# Fitting a minibinder to a thioredoxin-like fold

The target is a thioredoxin-like fold domain-containing protein from an unclassified Nitrospirota bacterium, possibly just one domain of it.

Target sequence: MVDFVNANFIPLKFDSARDQKRFNEFNAQWTPTIIIYDQNQKEHHRTTGYLSPETFLSEMRLGLAKMEYDLKRYNEALQAYKQVIQAYPETAAAPEALYFSGVCNYMATHDPSHLKETFTALKEKYPRSDWTRKAEVWS

Starting binder, 64 residues: QSSSALFVIVVPGGGHSIALVFRTDSSPEEALRLMRELFEEAGGFSDESRRRAEEQLRLLLELR

Here is the predicted structure of the unmutated complex.
Amino acid sequence: MVDFVNANFIPLKFDSARDQKRFNEFNAQWTPTIIIYDQNQKEHHRTTGYLSPETFLSEMRLGLAKMEYDLKRYNEALQAYKQVIQAYPETAAAPEALYFSGVCNYMATHDPSHLKETFTALKEKYPRSDWTRKAEVWS
Amino acid sequence: QSSSALFVIVVPGGGHSIALVFRTDSSPEEALRLMRELFEEAGGFSDESRRRAEEQLRLLLELR
């Protein structure tokens, strides 16, 4: 059994000989996959393919924030989402982070005004984002 | 303590895929050394795949 127990590093090697055709077609265009798990080995985020350094870092921090959110750690998730917004405002991760920061504020306080404030901020900063359209119900 | 995430980087190759599982507080030098050893043991990885995987690993280890 492969364990992600408290070891700092677990090297794994997978034999893909049985699916070599699909693997060869796949490998011509494919780059590393990064997966984020919590302590109970539940997956929260994954990326596949090469991303520029800024986009990659924004996605990784977004994935860490999503982990805290999925674990219902709303104050921790809020702070992590804020870091994404502050450090990577020009990436696709930023409007998503802003959306979920509003959800985290609402979940932590039970004050629905956080949702309306979040829509206002999304409309102002990211008017064409799908996350702004999703947030219209909070207007 | 809020950084209890596990990262898995999976790199497909010719006959094998390799993966490294690590935490955000892992040693960068040791992680890179181990990844290079996995690439050498498995074989069948292009220089480009190795370079991209090492770049992403370095970036992840700087997230702390």

The site spans two target strands, I10 to D15 and T33 to Y37, with nearby loops and helices. The binder pairs a strand with each of them. Its first helix covers target F9 and P11, and its second lies against the target helix bearing F56 and M60. All structures and binding outcomes here are computed, with no affinity measurement behind them.

Each mutant is made from the best design so far, the incumbent, and compared with it. Swaps are always in the binder.

## The paired strands and their flanks

What happens with V to I at position 10 and F to Y at position 22? Binder V10 pairs its backbone with target T33, and binder F22 rests on target F9. The mutant comes out behind in the prediction. It cannot be placed reliably on the target, so there are no contacts to explain the loss.

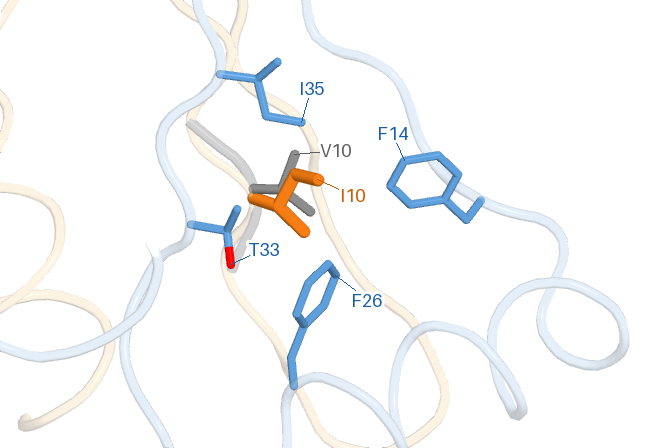
V to I at position 10, with the old side chain gray, the new one orange, and target F14, F26, T33 and I35 blue. Here and below, any dashes link polar atoms that lie close in one sampled model; the text goes by what most predictions agree on, which may be fewer bonds.

How does P to K at position 12 fare, where the proline touches target F23 and W30? Predicted binding is stronger, and this mutant becomes the incumbent. The lysine keeps target F23 and trades W30 for T31, to which it makes a backbone hydrogen bond. Binder V10 also reaches target F26. Proline has a constrained backbone with no amide hydrogen, so removing it may let the strand settle more closely.

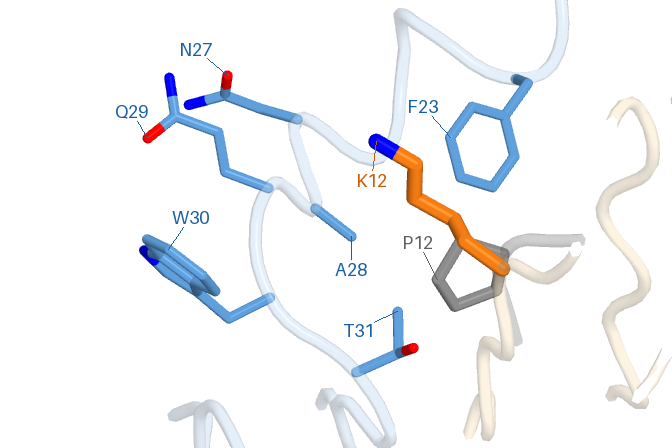
P to K at position 12, near target F23, W30 and T31.

Does I to L at position 9 matter, given that the isoleucine lies against target I34? The swap is predicted to impair binding. Leucine touches the same residue, while binder Q56 loses target Y50. The local contacts offer no explanation, though isoleucine's greater preference for strands may contribute.

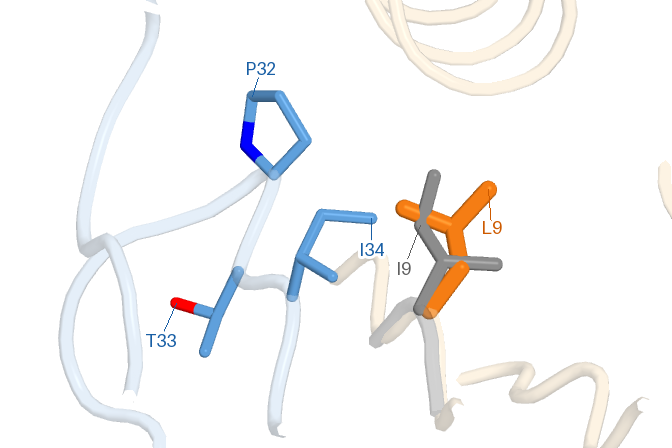
I to L at position 9, beside target P32, T33 and I34.

What of L to M at position 6 with L to F at position 34? Binder L6 touches target F4 and pairs with target Y37, while binder L34 covers target F9. This mutant is expected to be a weaker binder. The methionine keeps the pairing but shifts to target V5, and the phenylalanine only grazes target P11. Losing contact with either aromatic ring could account for the result.

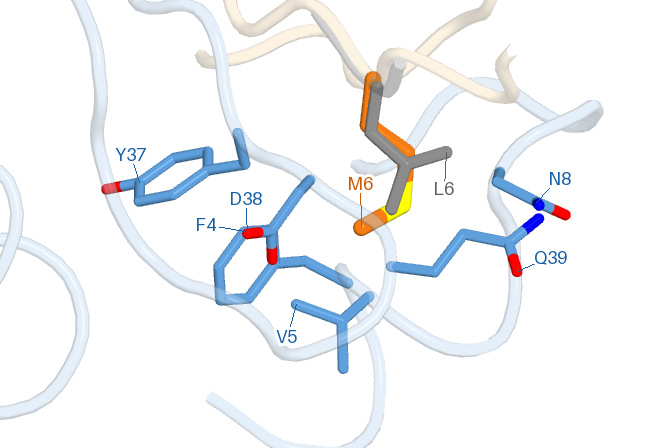
L to M at position 6, near target F4, V5 and Y37.

Binder V8 pairs with target I35 and touches target F26 and Y37, so what does V to I at position 8 do? Predicted binding is about the same, and the incumbent stays. Isoleucine keeps those contacts and adds target F4. There seems to be room for another carbon, but little reward for it.

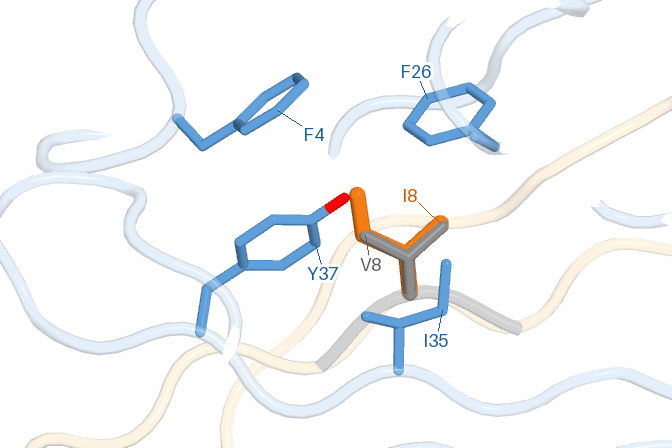
V to I at position 8, among target F4, F26, I35 and Y37.

What follows from K to E at position 12 and L to F at position 60? The lysine contacts target F23 and T31, and the leucine target F56 and M60. The mutant comes out far behind in the prediction. Glutamate loses target T31, hydrogen bond included, so merely lacking proline does not secure that bond. Phenylalanine keeps the leucine's partners, but binder L59 loses target L57, perhaps through crowding. Either swap could be responsible.

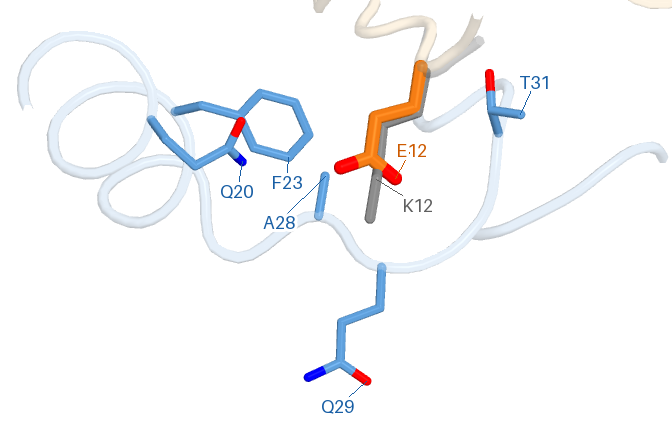
K to E at position 12, near target F23, Q29 and T31.

How does the complex respond to A to M at position 5 and V to Y at position 8? The alanine touches target M67, and the valine sits against target F26 and Y37. Predicted binding is far weaker, with no dependable binding geometry. Tyrosine may overfill a space that accepts valine and isoleucine, although the methionine cannot be cleared.

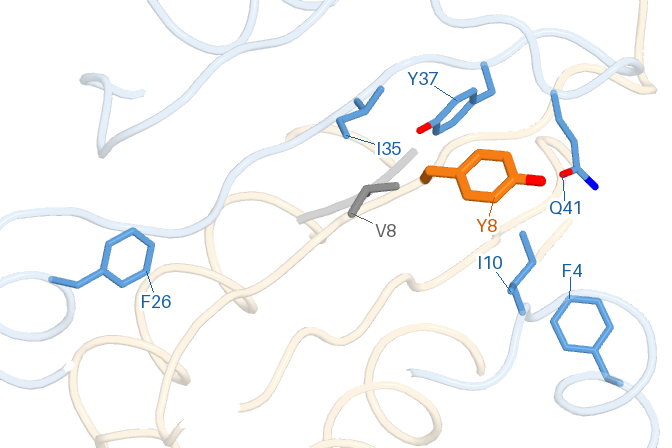
V to Y at position 8, among target F4, F26, I35 and Y37.

What if I to L at position 9, against target I34, is joined by R to Y at position 52, against target Y50? The pair is predicted to destabilize the complex greatly. The binder's placement is too uncertain to read contacts from. Since the leucine alone costs less, the tyrosine probably adds to the damage.

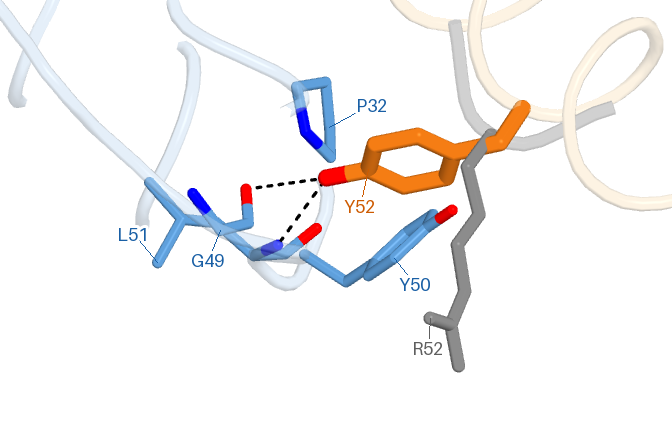
R to Y at position 52, near target P32, G49, Y50 and L51.

## The amino-terminal loop

Do Q to S at position 1 and S to E at position 4 change anything? The glutamine only brushes target R73, and the serine skims target Y37, D38, Q39 and M67. The swaps are predicted to improve binding, and both enter the incumbent. Binder E4 forms a salt bridge with target R73, binder S1 lightly meets target E68, and binder R23 gains a hydrogen bond to target N8. The charge pair is a plausible reason, though neither swap is tested alone.

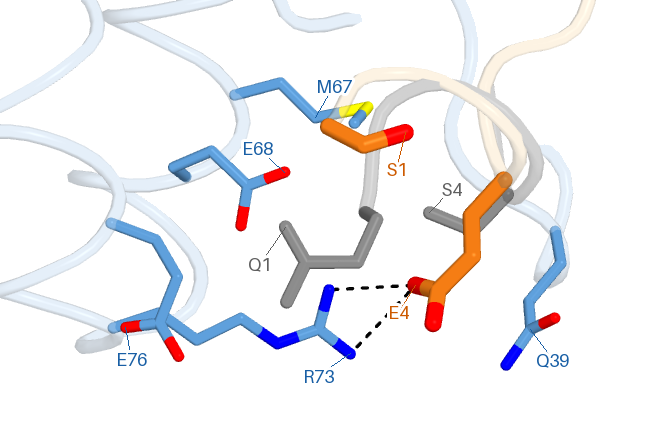
S to E at position 4 and Q to S at position 1, near target Q39, M67, E68 and R73.

## The helices and the neighboring strand

What comes of R to L at position 52 with L to A at position 59? The arginine lies on target Y50, while the leucine spans target P53, F56 and L57. Predicted binding is weaker. Binder L52 still meets target Y50, but the alanine reaches only target F56, and binder E55 loses its packing against target Y50. Thinner coverage of this hydrophobic surface is the likely cost.

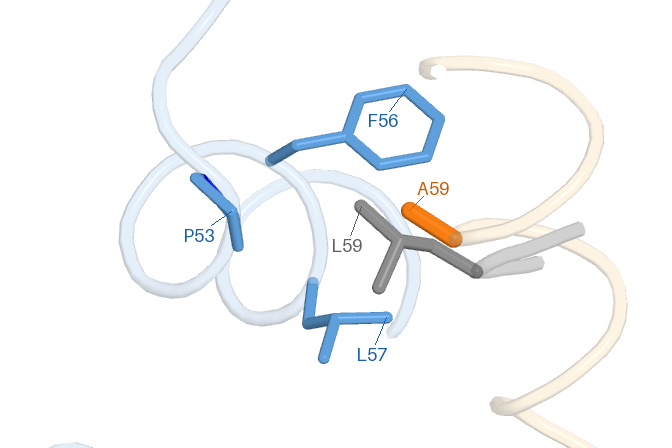
L to A at position 59, facing target P53, F56 and L57.

Where do L to F at position 38 and Q to V at position 56 lead? The leucine rests on target P11, and the glutamine on target Y50 and F56. The mutant is expected to be a much weaker binder. Phenylalanine moves to target K13. Valine keeps target F56 but exchanges Y50 for I34, while binder I9 loses target P32 and I34. Together the swaps may disturb how the helices and strand share the surface.

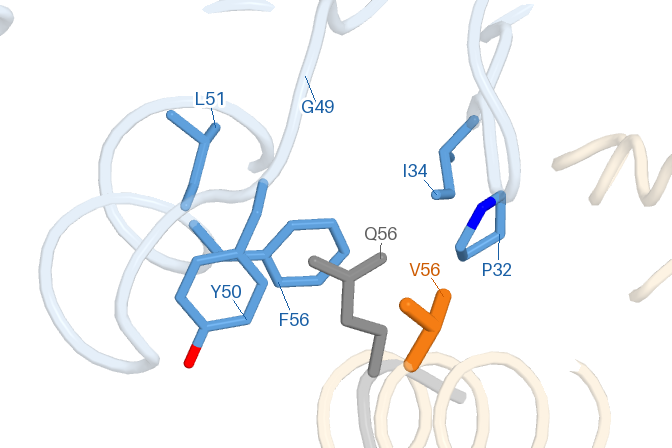
Q to V at position 56, near target I34, Y50 and F56.

How does V to I at position 10 do alongside S to Q at position 49? The valine pairs with target T33 and now touches target F23, F26 and A28, while the serine has no lasting target contact. This mutant comes out ahead in the prediction, and both swaps are carried forward. Isoleucine adds packing against target T33 and I35, and the glutamine finds no steady partner. A better-filled hydrophobic pocket is the likely reason, though unproven. The earlier loss with this isoleucine may reflect the accompanying tyrosine or the different background.

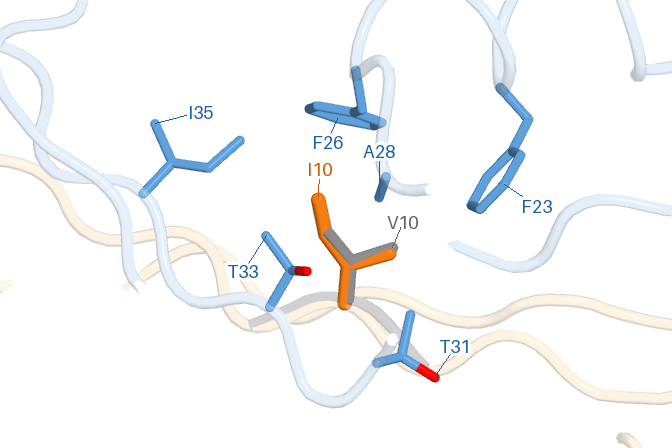
V to I at position 10, among target F23, F26, A28, T33 and I35.

What about S to P at position 2, which touches target L64, with Q to L at position 56, which touches target Y50 and F56? The pair is predicted to impair binding severely. Proline makes only glancing contacts, and leucine exchanges target Y50 for P32. Binder I10 also loses target F23 and A28, and binder K12 its hydrogen bond to target T31, suggesting that the disturbance spreads along the strand.

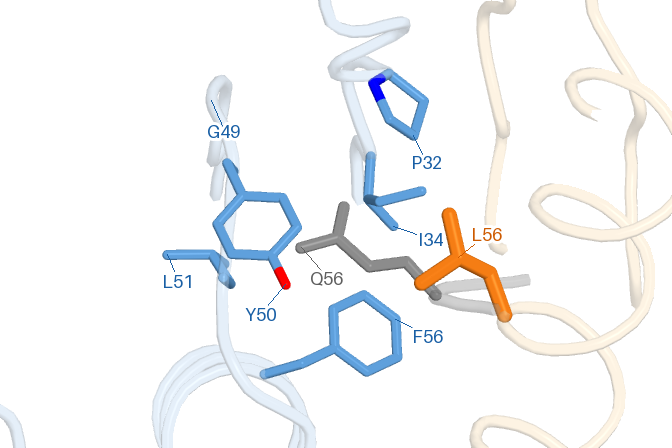
Q to L at position 56, near target P32, Y50 and F56.

And if Q to L at position 56, beside target Y50 and F56, comes instead with I to L at position 9, beside target I34? Predicted binding is again far weaker. Binder L9 keeps its partner, but binder L56 once more leaves target Y50 for P32, and binder E55 loses both its hydrogen bond and its packing with that tyrosine. The recurring loss of target Y50 points toward position 56, although that position is never changed alone.

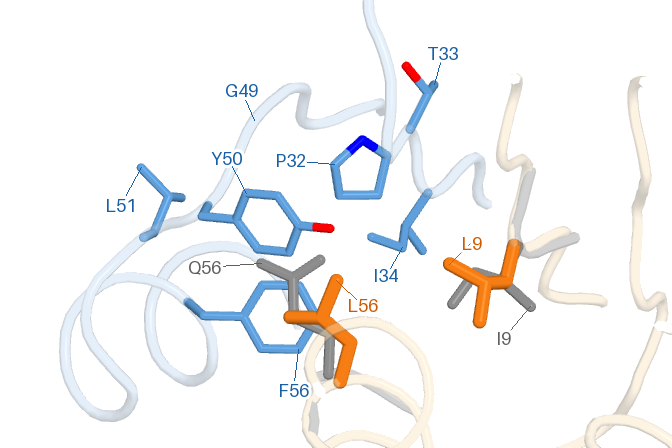
Q to L at position 56 and I to L at position 9, near target P32, I34, Y50 and F56.

What does E to W at position 41 do, where the glutamate hardly reaches target K13? The mutant falls far behind in the prediction. Tryptophan does lie against the lysine, so the contacts do not explain the loss. It may be costly to remove a negative charge near that lysine, or to leave a large ring partly exposed.

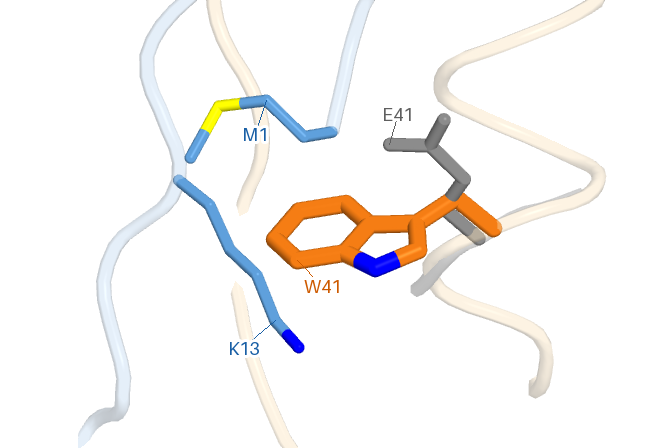
E to W at position 41, near target M1 and K13.

## The strand pairings and the rim

How do L to I at position 6 and I to L at position 9 work together? Binder L6 contacts target F4 and Y37, and binder I9 target I34. The prediction is essentially level, so neither swap is kept. Both new residues retain those contacts, and binder I6 adds target V5. That addition might offset the cost of leucine at position 9, or the cost may be smaller in this incumbent.

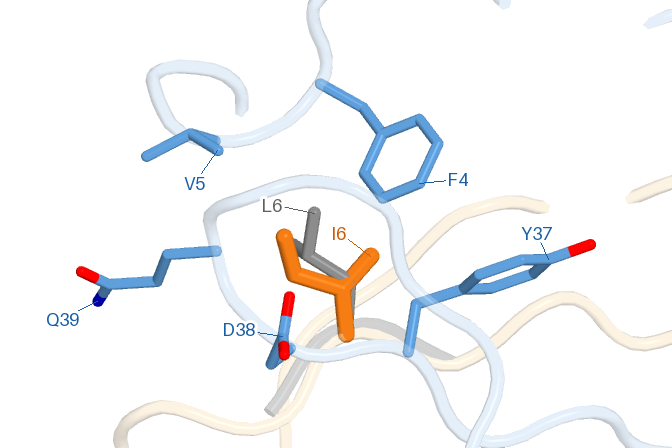
L to I at position 6, near target F4, V5 and Y37.

What is the effect of V to D at position 21, where the valine touches target F4 and I10 and pairs its backbone with the latter? The swap is predicted to destabilize the complex sharply, and no trustworthy arrangement emerges. Aspartate probably puts an unpaired charge among hydrophobic side chains, and it is also a poor strand former.

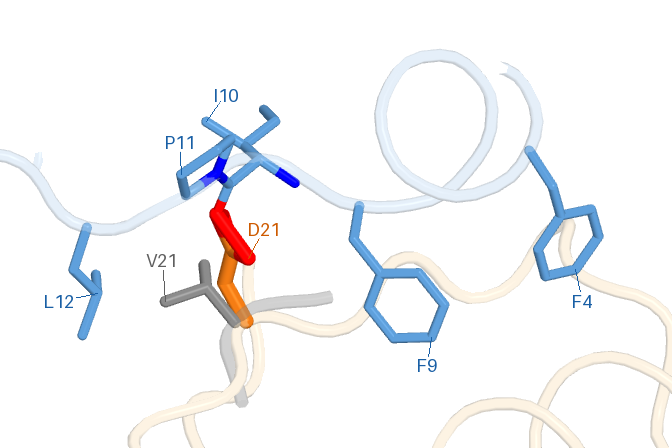
V to D at position 21, near target F4, F9 and I10.

What results from R to L at position 52, on target Y50, with L to W at position 63, on target L57 and R61? Predicted binding hardly moves, and the incumbent stands. Both keep their partners, and tryptophan adds packing and a hydrogen bond with target Y88. Binder L60 loses target I34, however, so gains and losses may cancel.

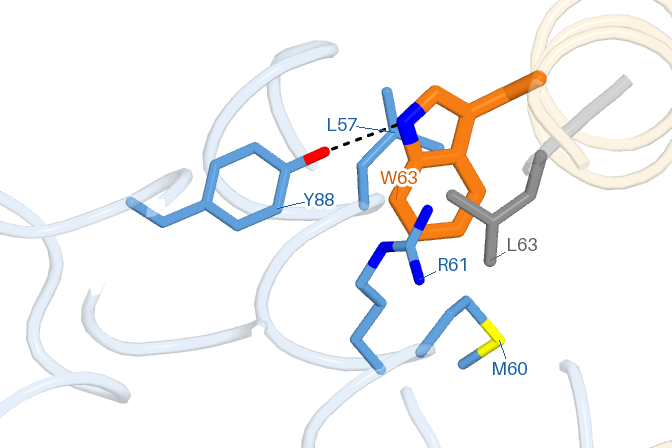
L to W at position 63, near target L57, M60, R61 and Y88.

How do S to E at position 17 and E to A at position 30 fare? The serine pairs with target F14 and touches both it and target F23, while the glutamate lies on target F9. The mutant is expected to be a weaker binder. Binder E17 loses the pairing and only skims target L12, F23 and N24, and the alanine holds no steady contact. Binder V8 and I10 lose packing too, so the larger, charged residue may unsettle both strands, though the alanine could share the blame.

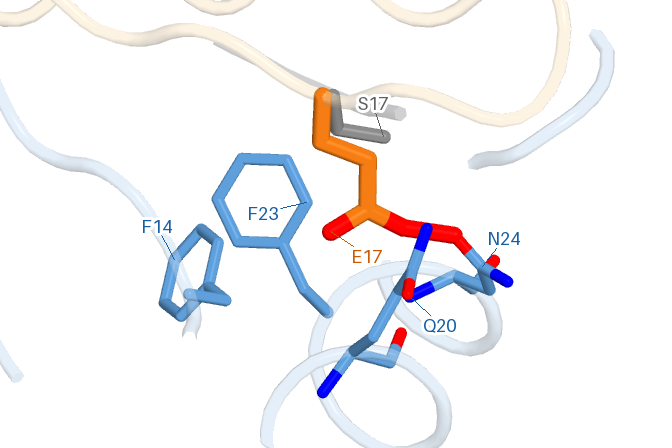
S to E at position 17, near target F14, Q20, F23 and N24.

## The whole interface

The best design is the incumbent formed by V to I at position 10 and S to Q at position 49. It also carries P to K at position 12, Q to S at position 1 and S to E at position 4. It comes out far ahead of the start in the prediction, and its interface is modelled with confidence.

Final binder: SSSEALFVIIVKGGGHSIALVFRTDSSPEEALRLMRELFEEAGGFSDEQRRRAEEQLRLLLELR

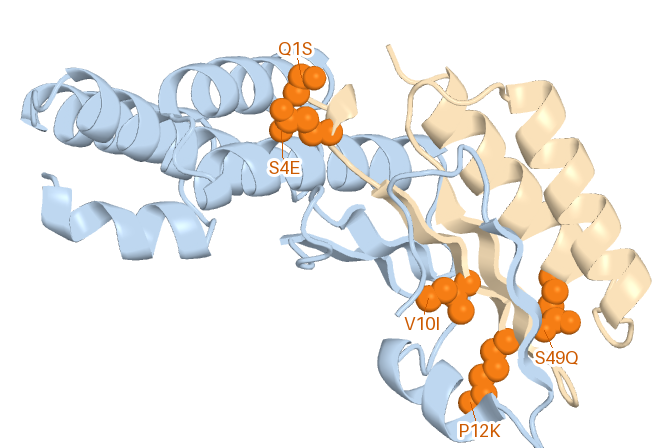
The final complex, with the target pale blue, the binder pale orange, and side chains that differ from the start as orange spheres.

The predictions favor a binder whose two strands keep their backbone pairing with the target and present compact hydrophobic side chains. That means leucine or isoleucine at position 6, valine or isoleucine at 8, isoleucine at 9 and 10, and valine at 21. They prefer lysine to proline at position 12, with its backbone bond to target T31, and the best design keeps a small serine at 17.

Around the strands, they favor keeping binder F22, E30 and L34 on target F9, binder L38 on target P11, binder E55 and Q56 on target Y50, and binder L59 and L60 on target F56. Glutamate appears to suit position 4, opposite target R73. Many of these preferences rest on paired swaps and remain tentative.

The clearest things to avoid are aspartate at position 21 and tryptophan at 41. Mutants with valine or leucine at 56, alanine at 59, glutamate at 12 or 17, or new aromatic rings at 8, 34, 38, 52 or 60 also fall behind. Extra contact alone does not ensure stronger predicted binding, and the favored designs add it while preserving the strand pairing and the cover over the target's aromatic residues.